# Mutating an antibody Fv against ribonuclease P protein

The target is the ribonuclease P protein component from Bacillota: MNKDQTLRNNKEFRYVYDKGKSFANKYIVMFFIKNELGFNRVGFSTTKKLGNSVVRNKFKRRMKESYRLNKDKFKQGYDIVFLSRPSAKDIDYKSIESAILHLGKISKLLIKG

The starting Fv, with heavy (HC) and light (LC) chains each numbered sequentially: VH: QVQLQESGPGLVKPSETLSLTCTVSGFFVDFDSWHWVRQAPGKGLEWLGVIRADGRTDYNTPFTSRLTISVDTSKNQFSLKLSSVTAADTAVYYCARLNTNEPPHWGQGTLVTVSS VL: EIVLTQSPDFQSVTPKEKVTITCRASQSVKKDLHWYQQKPDQSPKLLIKHASTLVSGIPSRFSGSGSGTDFTLTINSLEAEDAATYYCQQDDSSSYTFGQGTKLEIK

This is the structural model for those sequences.
């Protein structure tokens, strides 16, 4: 993903958390708000309860890769944050990807058809 | 029907730590941002700080050295600790959900008096 | 650091008259400015969000306008129940800020 397609600074994350809608499953919470850019910007975060910095960075990388491989399935024009929940500790990549796609479905951010 | 309820001691001695808990019902504490706001008798509203779903905090500048906001997801609560209190910290303390995409929710407020 | 300055601090007003309260931000908050009403011994109640959006259930005599640094709350025909303290609040930055408040009393 391009630098333009990622949320990078604390202000951008805070805006989505403070003003966006949220949907969750067992493993991941998704926050999102409409932007005016015509494309998505996506951020990835973890709670400290997930584990140490190695565990948290690995999980963030897996969420980022899962979104990157599936980004064409998502509607455009949103700022999105994916946040790991503590129960996501030790789940595999396939479960992370399934959780992200499930959030796209229940939030109606997946493109139909 | 999100509901917030403050709890904690109503009287705290000077120099000690003021400790309050907000119990959240009807919503999950790890799904939103949560605020503490206070109001000294006869004075205006004063924002203290926020804790966000991922644990990020922001505190109002005068309180950065004394204030800690934390979350307990197992109890669905968030908490305030304010150290080294003085009589100036006597106030009604509110917990609140202030996401403007949704209707705001405020606790009823709890008076904390700092006195010998 | 965004400071919100309200004017006036206090106003005594005759029922059915128009009331105007202003809020000035020390730097642009875009439309991220909200208005609260607070009556004695009660939690604050949101009236107007995003400068001008009336909250569901709030009487239409309340309105808001402005953007950037200058904002106005208007009560078009004051009712006795509108005696309260009014606060503007911004959330455009990482720190939330309230104005100092405007107390309205009825003559």
């Amino acid at each position: 993903m391009n630098k333009d397609q990622t949320l990078r600074n604390n202000k951008e994350f805070r805006y989505v958390y403070d003003k966006g809608k949220s949907f969750a499953n067992k493993y991941i919470v998704m926050f999102f708000i409409k932007n005016e850019l015509g494309f998505n910007r996506v951020g990835f975060s973890t709670t400290k309860k997930l584990g140490n910095s190695v565990v948290r960075n690995k999980f963030k990388r897996r969420m980022k890769e899962s979104y990157r491989l599936n980004k064409d399935k998502f509607k455009q024009g949103y700022d999105i944050v994916f946040l790991s929940r503590p129960s996501a500790k030790d789940i595999d990549y396939k479960s992370i990807e399934s959780a992200i796609l499930h959030l796209g479905k229940i939030s109606k951010l997946l493109i139909k058809g | 029907q999100v509901q917030l309820q403050e709890s904690g001691p109503g009287l705290v001695k000077p120099s000690e730590t003021l400790s309050l808990t907000c119990t959240v019902s009807g919503f999950f504490v790890d799904f939103d941002s949560w605020h503490w706001v206070r109001q000294a008798p006869g004075k205006g509203l004063e924002w203290l700080g926020v804790i966000r779903a991922d644990g990020r905090t922001d505190y109002n500048t005068p309180f950065t050295s004394r204030l800690t906001i934390s979350v307990d997801t197992s109890k669905n609560q968030f908490s305030l600790k304010l150290s080294s209190v003085t009589a100036a910290d006597t106030a009604v303390y509110y917990c609140a959900r202030l996401n403007t995409n949704e209707p705001p929710h405020w606790g009823q407020g709890t008076l904390v008096t700092v006195s010998s | 650091e965004i400071v919100l300055t309200q004017s006036p601090d206090f106003q005594s007003v005759t029922p059915k008259e128009k009331v105007t309260i202003t809020c000035r931000a020390s730097q642009s908050v875009k439309k991220d400015l909200h208005w609260y009403q607070q009556k004695p011994d009660q939690s604050p109640k949101l009236l107007i969000k995003h400068a001008s959006t009336l909250v569901s259930g709030i009487p239409s005599r309340f309105s808001g306008s402005g953007s950037g640094t200058d904002f106005t709350l208007t009560i078009n025909s004051l009712e006795a129940e509108d005696a309260a303290t009014y606060y503007c609040q911004q959330d455009d930055s990482s720190s939330y800020t309230f104005g100092q408040g405007t107390k309205l009393e009825i003559k």

All structures and binding effects here are model predictions, and experiments might show otherwise.

## CDR-H2 and target Tyr17

The first design makes one change, HC Ala53Pro, at an alanine that rests against target Phe31. The predicted outcome for binding is a large improvement, and this becomes the parent sequence, the design to build on and compare against. Proline keeps the Phe31 contact and also reaches target Tyr17. Its compact ring probably fills space beside these aromatic residues while stiffening the loop.

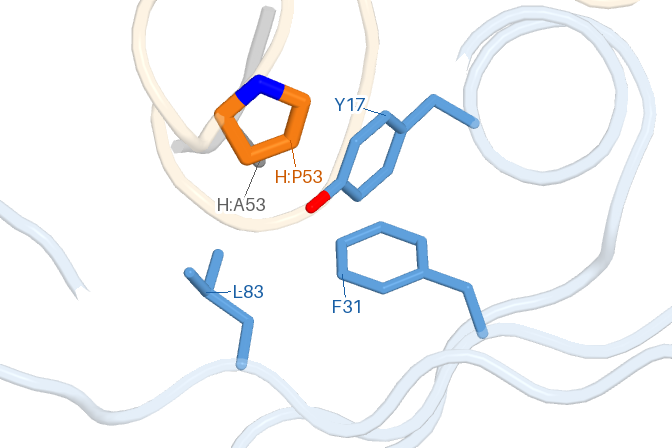
HC Ala53Pro beside target Tyr17, Phe31 and Leu83, with the old side chain gray, the new one orange and target residues blue. Throughout, dashed lines are the polar contacts of just the one model drawn; the text counts only contacts that most of the models share.

HC Pro53Ile replaces that ring, while HC Asn99Thr replaces an amide that hydrogen-bonds to the backbone of target Asp18 and Gly20. Against the target, the pair makes for a far worse predicted binder. No reliable bound structure emerges, so contacts cannot explain the decline, and either mutation could be responsible.

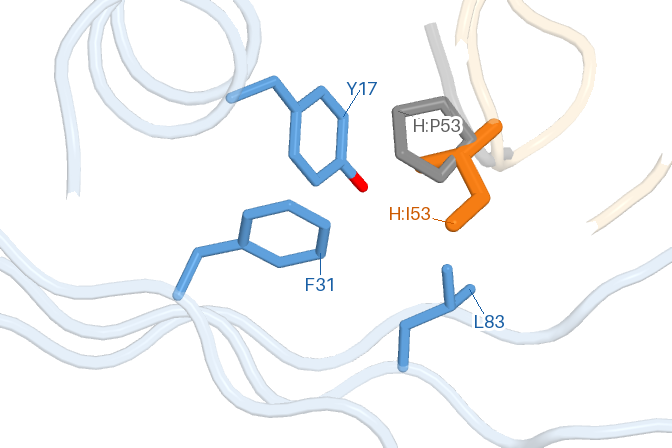
HC Pro53Ile with target Tyr17, Phe31 and Leu83.

HC Asp54Thr changes a residue that hydrogen-bonds to target Tyr17 and Ser45. Its computed effect on binding is strongly detrimental. Threonine still touches Tyr17 but makes neither bond, and HC Arg52 and Arg56 lose packing too. A side chain that branches so near the backbone may unsettle the loop.

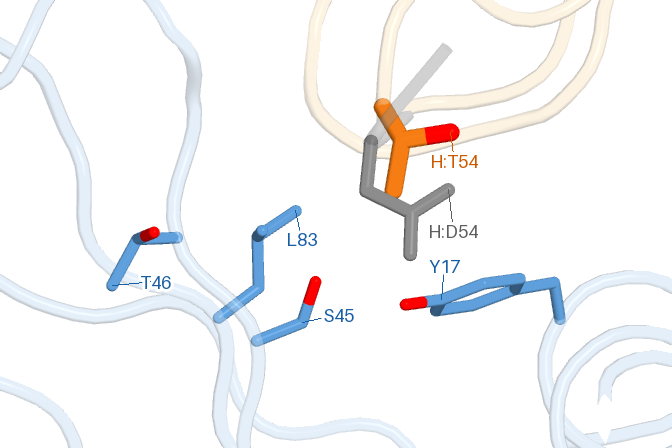
HC Asp54Thr with target Tyr17, Ser45, Thr46 and Leu83.

## Around target Lys19

LC Asp91Ser removes a carboxylate that forms a salt bridge with target Lys19. The predicted verdict is that it destabilizes binding. Serine keeps the backbone hydrogen bond to Lys19 and adds one from its hydroxyl, but a neutral group probably cannot replace the attraction between opposite charges.

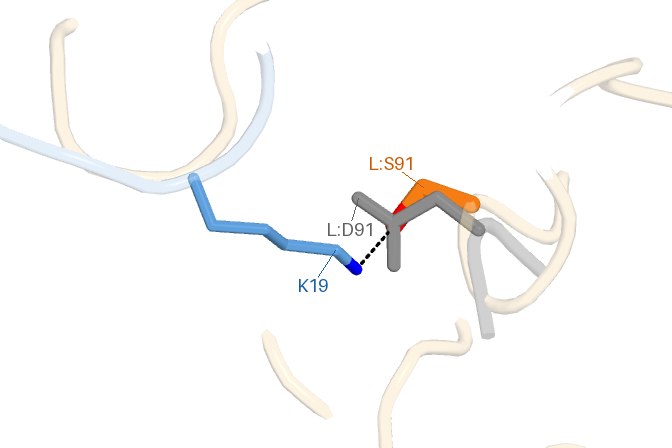
LC Asp91Ser beside target Lys19.

HC Asn99Gly deletes the side chain that lies against target Lys19 and bonds to the backbone on either side of it. All told, this design is expected to bind more weakly. Glycine makes no lasting contact, which suggests that the amide's hold on the target backbone matters. The loop may also become more flexible.

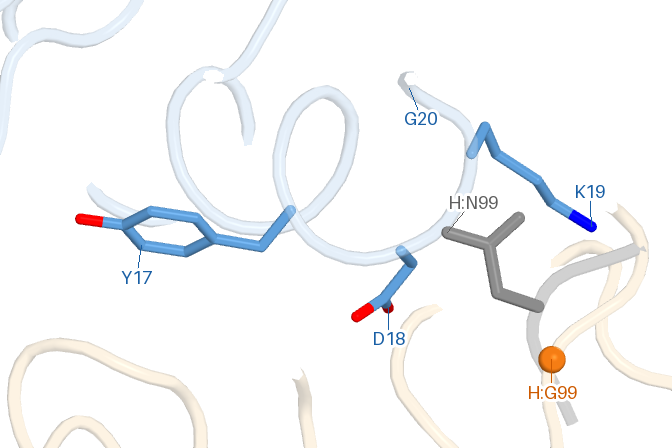
HC Asn99Gly with target Tyr17, Asp18, Lys19 and Gly20.

## CDR-H1 and CDR-L3

HC Asp32Ser alters a residue that only grazes target Tyr17 and Phe31, and LC Ser95Leu alters one with no stable target contact. As for binding, the design is predicted to hold the target more tightly, and it becomes the parent sequence. HC Ser32 just brushes target Phe31, and LC Leu95 stays out of contact, so direct interactions explain little. Removing a charge near aromatic rings could help, but the two mutations cannot be judged separately.

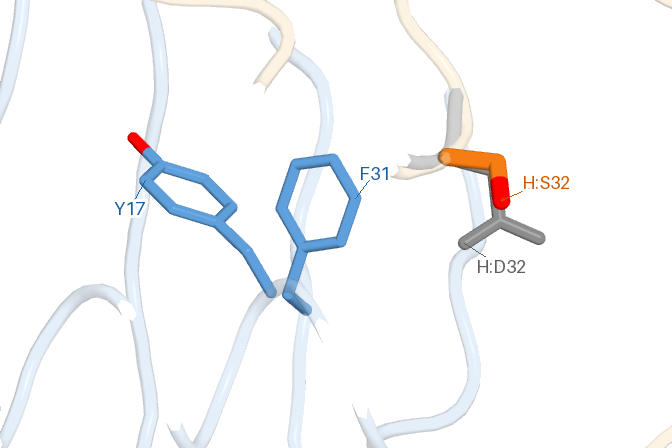
HC Asp32Ser near target Tyr17 and Phe31.

The next change is HC Val29Ile, at a valine that does not engage the target. The predicted outcome is essentially no change, and the parent sequence stays. Isoleucine makes no lasting contact either, so its extra carbon probably has nothing to contribute.

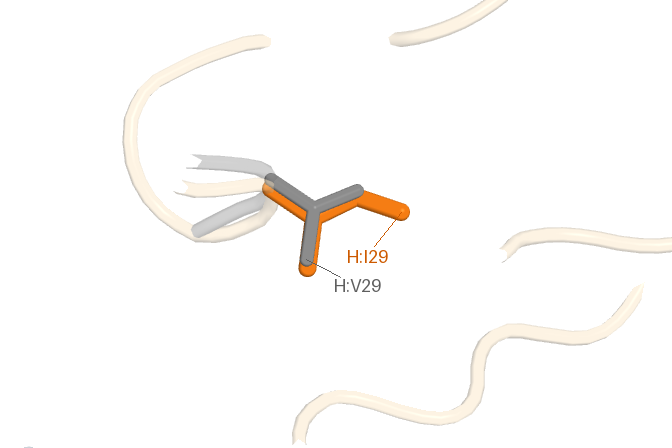
HC Val29Ile, with no target residue near enough to draw.

HC Asp30Tyr replaces the salt-bridge partner of target Arg85, and LC Asp92Asn changes a residue that skims target Lys19. Together they make for a worse binder in the model. Tyrosine lies against target Val29, Thr47, Leu83 and Arg85 and hydrogen-bonds to Thr47 and the Ser84 backbone, while LC Asn92 remains marginal. However, the Arg85 salt bridge disappears, as does one between HC Asp72 and target Lys49. The new contacts may not repay the loss of two negative charges facing a basic protein.

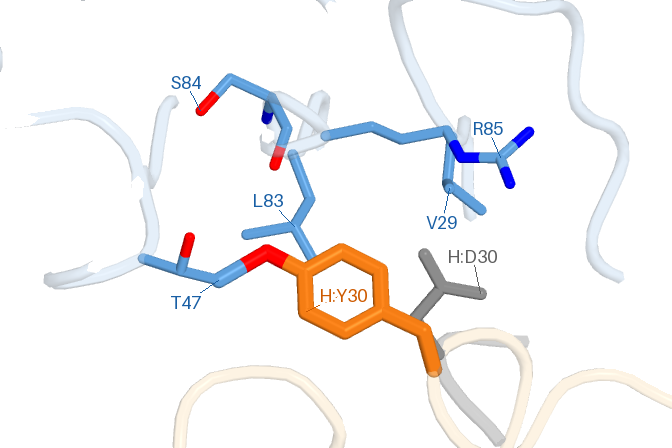
HC Asp30Tyr with target Val29, Thr47, Leu83, Ser84 and Arg85.

## The helix bearing target Arg14 and Asp18

HC Ser33Ile removes a hydroxyl at a position that bonds to target Asp18 and the Tyr17 backbone. With it, HC Asp58Glu lengthens an acid paired with target Arg14. Their predicted effect on binding is detrimental. Isoleucine touches Tyr17 and Asp18 without hydrogen bonding, and glutamate hardly meets Arg14. Covering a charged aspartate with a nonpolar group is a plausible cost, though the lost salt bridge may contribute.

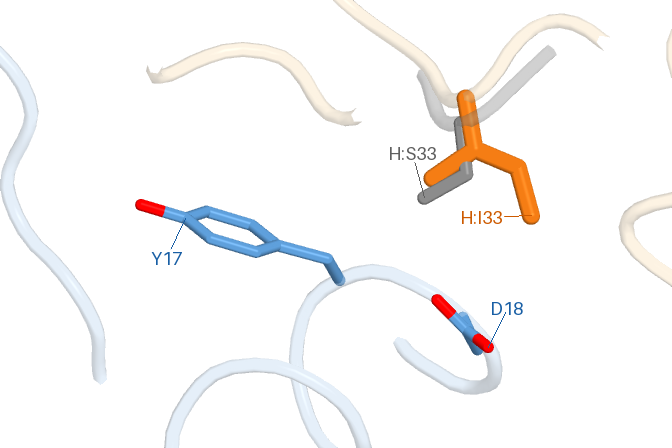
HC Ser33Ile beside target Tyr17 and Asp18.

HC Arg52Phe replaces an arginine that forms a salt bridge with target Asp18 and rests against Tyr17 and the like-charged Arg14. Overall, this design is computed to bind more weakly. Phenylalanine keeps the packing but cannot pair with Asp18, and HC Ser33 loses its bond to the target backbone. The salt bridge appears to be worth more than relief from repulsion by Arg14.

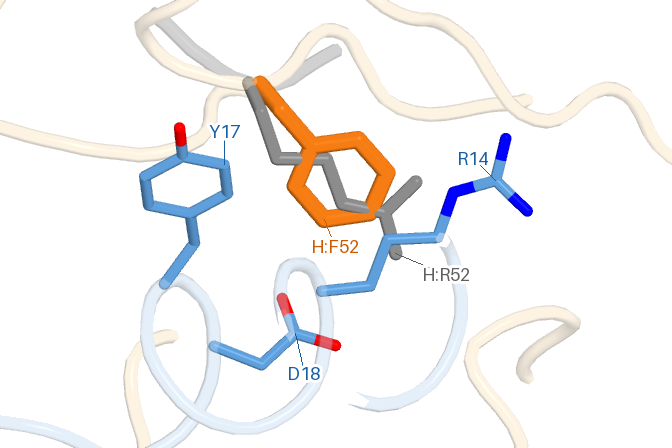
HC Arg52Phe with target Arg14, Tyr17 and Asp18.

## The target's sheet and adjoining helix

Two changes are made in the next design: HC Asp30Leu, at the partner of target Arg85, and LC Asp92Ser, at the fringe of target Lys19. Predicted binding is about the same, and neither is kept. Leucine settles against target Val29, Thr47, Leu83 and Arg85, while serine only brushes Lys19. Nonpolar packing may offset the lost salt bridge. The same two charges are removed here as in the HC Tyr30 design, so charge alone cannot explain that earlier decline.

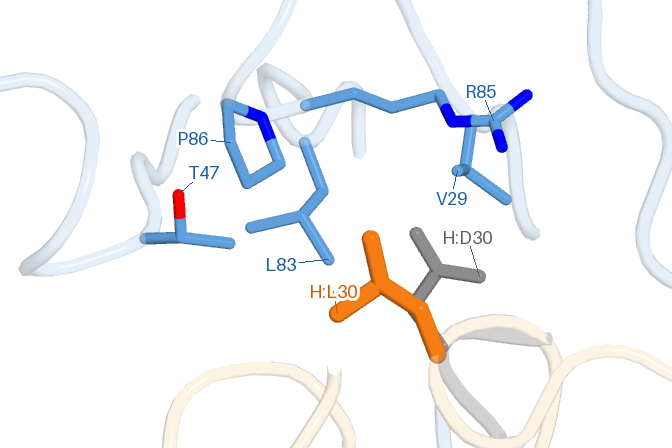
HC Asp30Leu with target Val29, Thr47, Leu83, Arg85 and Pro86.

HC Pro53Leu enlarges a residue that, in the parent sequence, nestles against target Tyr17, Phe31 and Leu83. Against this target, it makes for a much poorer predicted binder. The model cannot place the complex with confidence, as with the design carrying isoleucine here. The site probably needs proline's small size or constrained backbone more than added hydrophobic bulk.

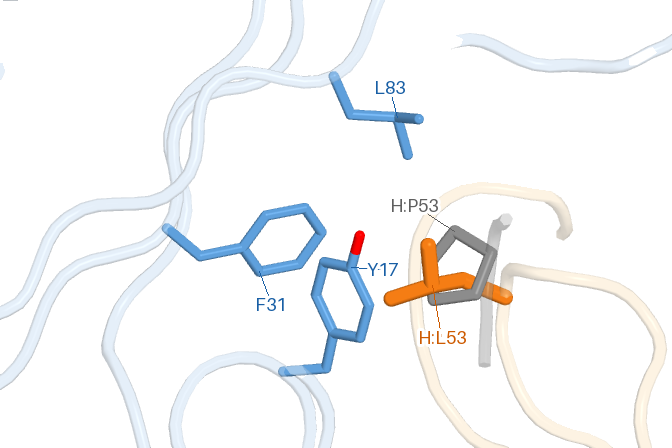
HC Pro53Leu with target Tyr17, Phe31 and Leu83.

HC Asp30Leu now comes with HC Asp54Ile, removing both the acid paired with target Arg85 and the one bonded to target Tyr17 and Ser45. The modelled effect on binding is unfavorable. Both new side chains pack only against target Leu83, and HC Arg52 and Arg56 lose their aromatic contacts. Since HC Leu30 is tolerated in another pairing, the branched isoleucine is the likelier cause.

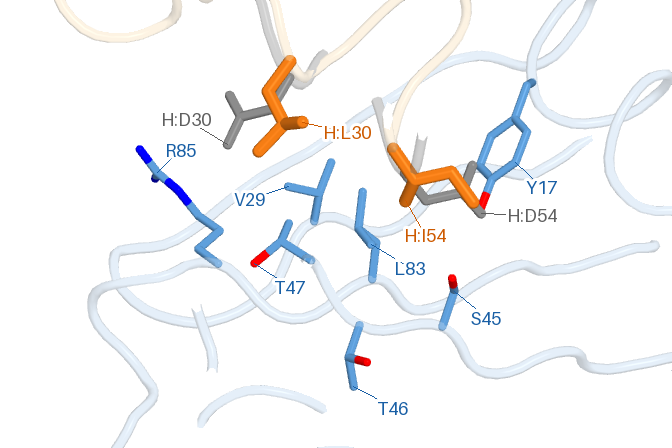
HC Asp54Ile and Asp30Leu with target Tyr17, Val29, Ser45, Leu83 and Arg85 among the residues drawn.

HC Asp58Glu and LC Asp32Arg alter the salt-bridge partners of target Arg14 and Lys19, respectively. The computed verdict is roughly neutral, and the parent sequence stands. Glutamate keeps the Arg14 bridge this time, while arginine lies against Lys19 despite their like charges. A new hydrogen bond from LC Tyr96 to that lysine, along with the retained LC Asp91, may cushion the charge reversal.

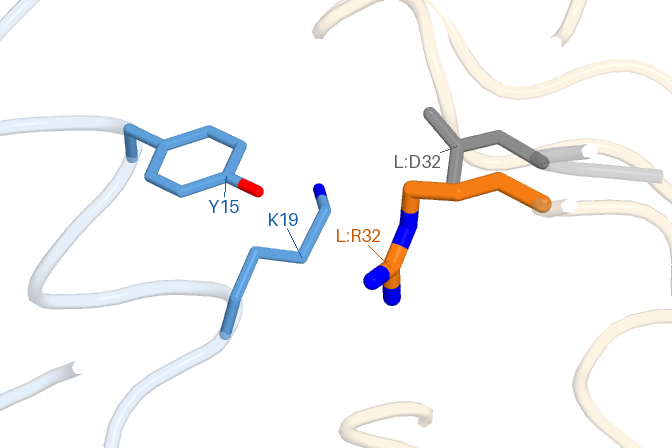
LC Asp32Arg near target Tyr15 and Lys19.

HC Asp54Tyr replaces the partner of target Tyr17 and Ser45, and HC Asn101Trp replaces a residue bonded to the target Lys19 backbone. All told, the design is predicted to bind far more weakly. Tyrosine shifts onto target Thr47 and Leu83, while tryptophan bonds to Lys19 through its backbone and spreads over target Gly20, Lys21, Ile33 and Lys34. HC Asp30 loses its salt bridge. Either large ring could distort the fit, though the result echoes the other replacements of HC Asp54.

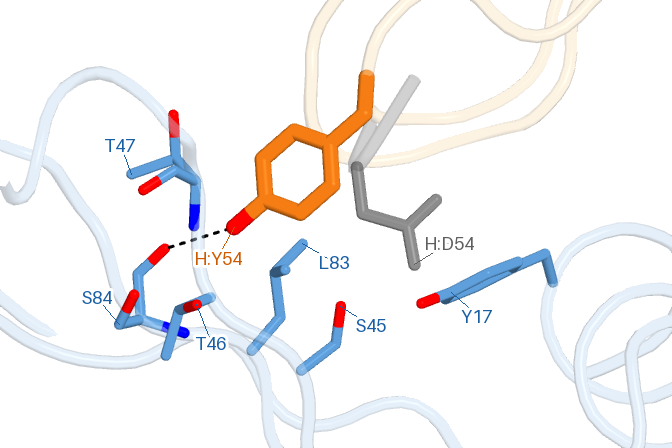
HC Asp54Tyr with target Tyr17, Ser45, Thr46, Thr47, Leu83 and Ser84.

HC Phe31Met changes a residue that touches target Ala24, Val29 and Arg85 and bonds through its backbone to Ser22. Alongside it, HC Arg56Gly removes a side chain that bonds to target Asn10 and leans on Phe13. As for this design, it is expected to bind more tightly, and it becomes the parent sequence. Methionine keeps the backbone bond and lies along target Ser22, Phe23, Ala24 and Val29, while glycine makes no lasting contact. HC Thr73 gains a bond to target Lys49, and HC Asp54 loses its hydrogen bonds. Flexible methionine may follow the strand better, or shedding a positive charge may suit this basic target, but neither mutation is tested alone.

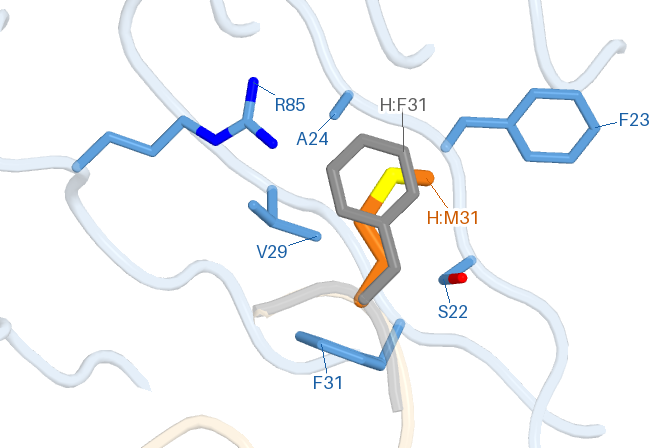
HC Phe31Met with target Ser22, Phe23, Ala24, Val29, Phe31 and Arg85.

HC Asp30Leu again removes the partner of target Arg85, now with HC Ser32Thr at a residue grazing target Phe31. Altogether, the design is predicted to bind much like the parent sequence, which is retained. Both new residues touch the target only lightly, while HC Phe28 gains packing against target Val29 and Arg85, perhaps compensating for the salt bridge.

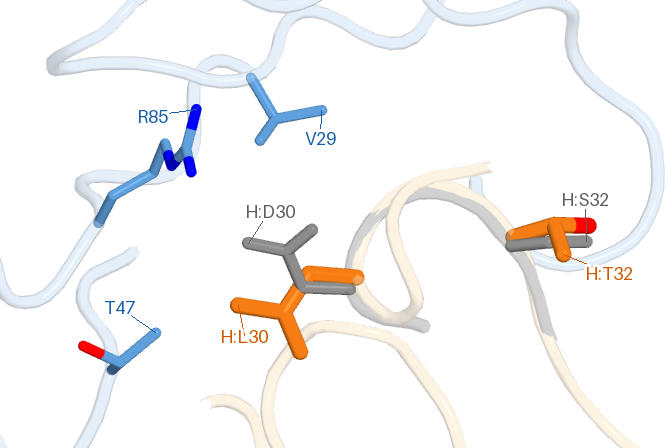
HC Asp30Leu and Ser32Thr with target Val29, Thr47 and Arg85.

## The whole interface

The best design carries HC Phe31Met, Asp32Ser, Ala53Pro and Arg56Gly with LC Ser95Leu. It has a confidently modelled interface and is predicted to bind far better than the starting Fv.

Its sequence is: VH: QVQLQESGPGLVKPSETLSLTCTVSGFFVDMSSWHWVRQAPGKGLEWLGVIRPDGGTDYNTPFTSRLTISVDTSKNQFSLKLSSVTAADTAVYYCARLNTNEPPHWGQGTLVTVSS VL: EIVLTQSPDFQSVTPKEKVTITCRASQSVKKDLHWYQQKPDQSPKLLIKHASTLVSGIPSRFSGSGSGTDFTLTINSLEAEDAATYYCQQDDSSLYTFGQGTKLEIK

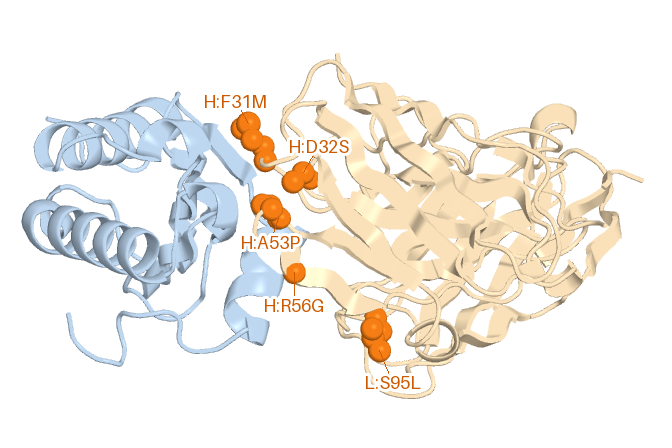
The final complex, with the target pale blue, the binder pale orange and side chains that differ from the start as orange spheres.

The predictions favor a compact proline at HC 53 against target Tyr17 and Phe31, supported by polar partners for the helix: HC Arg52 for target Asp18, LC Asp91 for target Lys19, and HC Asn99 for the nearby backbone. They also favor aspartate at HC 54, perhaps for its shape and charge, since the best design lacks its hydrogen bonds. Evidence from paired mutations is less direct, but it points to methionine at HC 31 along the target strand, serines at HC 32 and 33, glycine at HC 56 and leucine at LC 95.

HC 29, HC 30 and LC 32 tolerate some substitutions without predicted gain. The changes to avoid are larger aliphatic residues at HC 53, branched or aromatic ones at HC 54, and loss of the charges at HC 52 and LC 91 or the amide at HC 99. In these models, a close fit and well-placed polar groups serve this target better than the extra contacts of bulky side chains.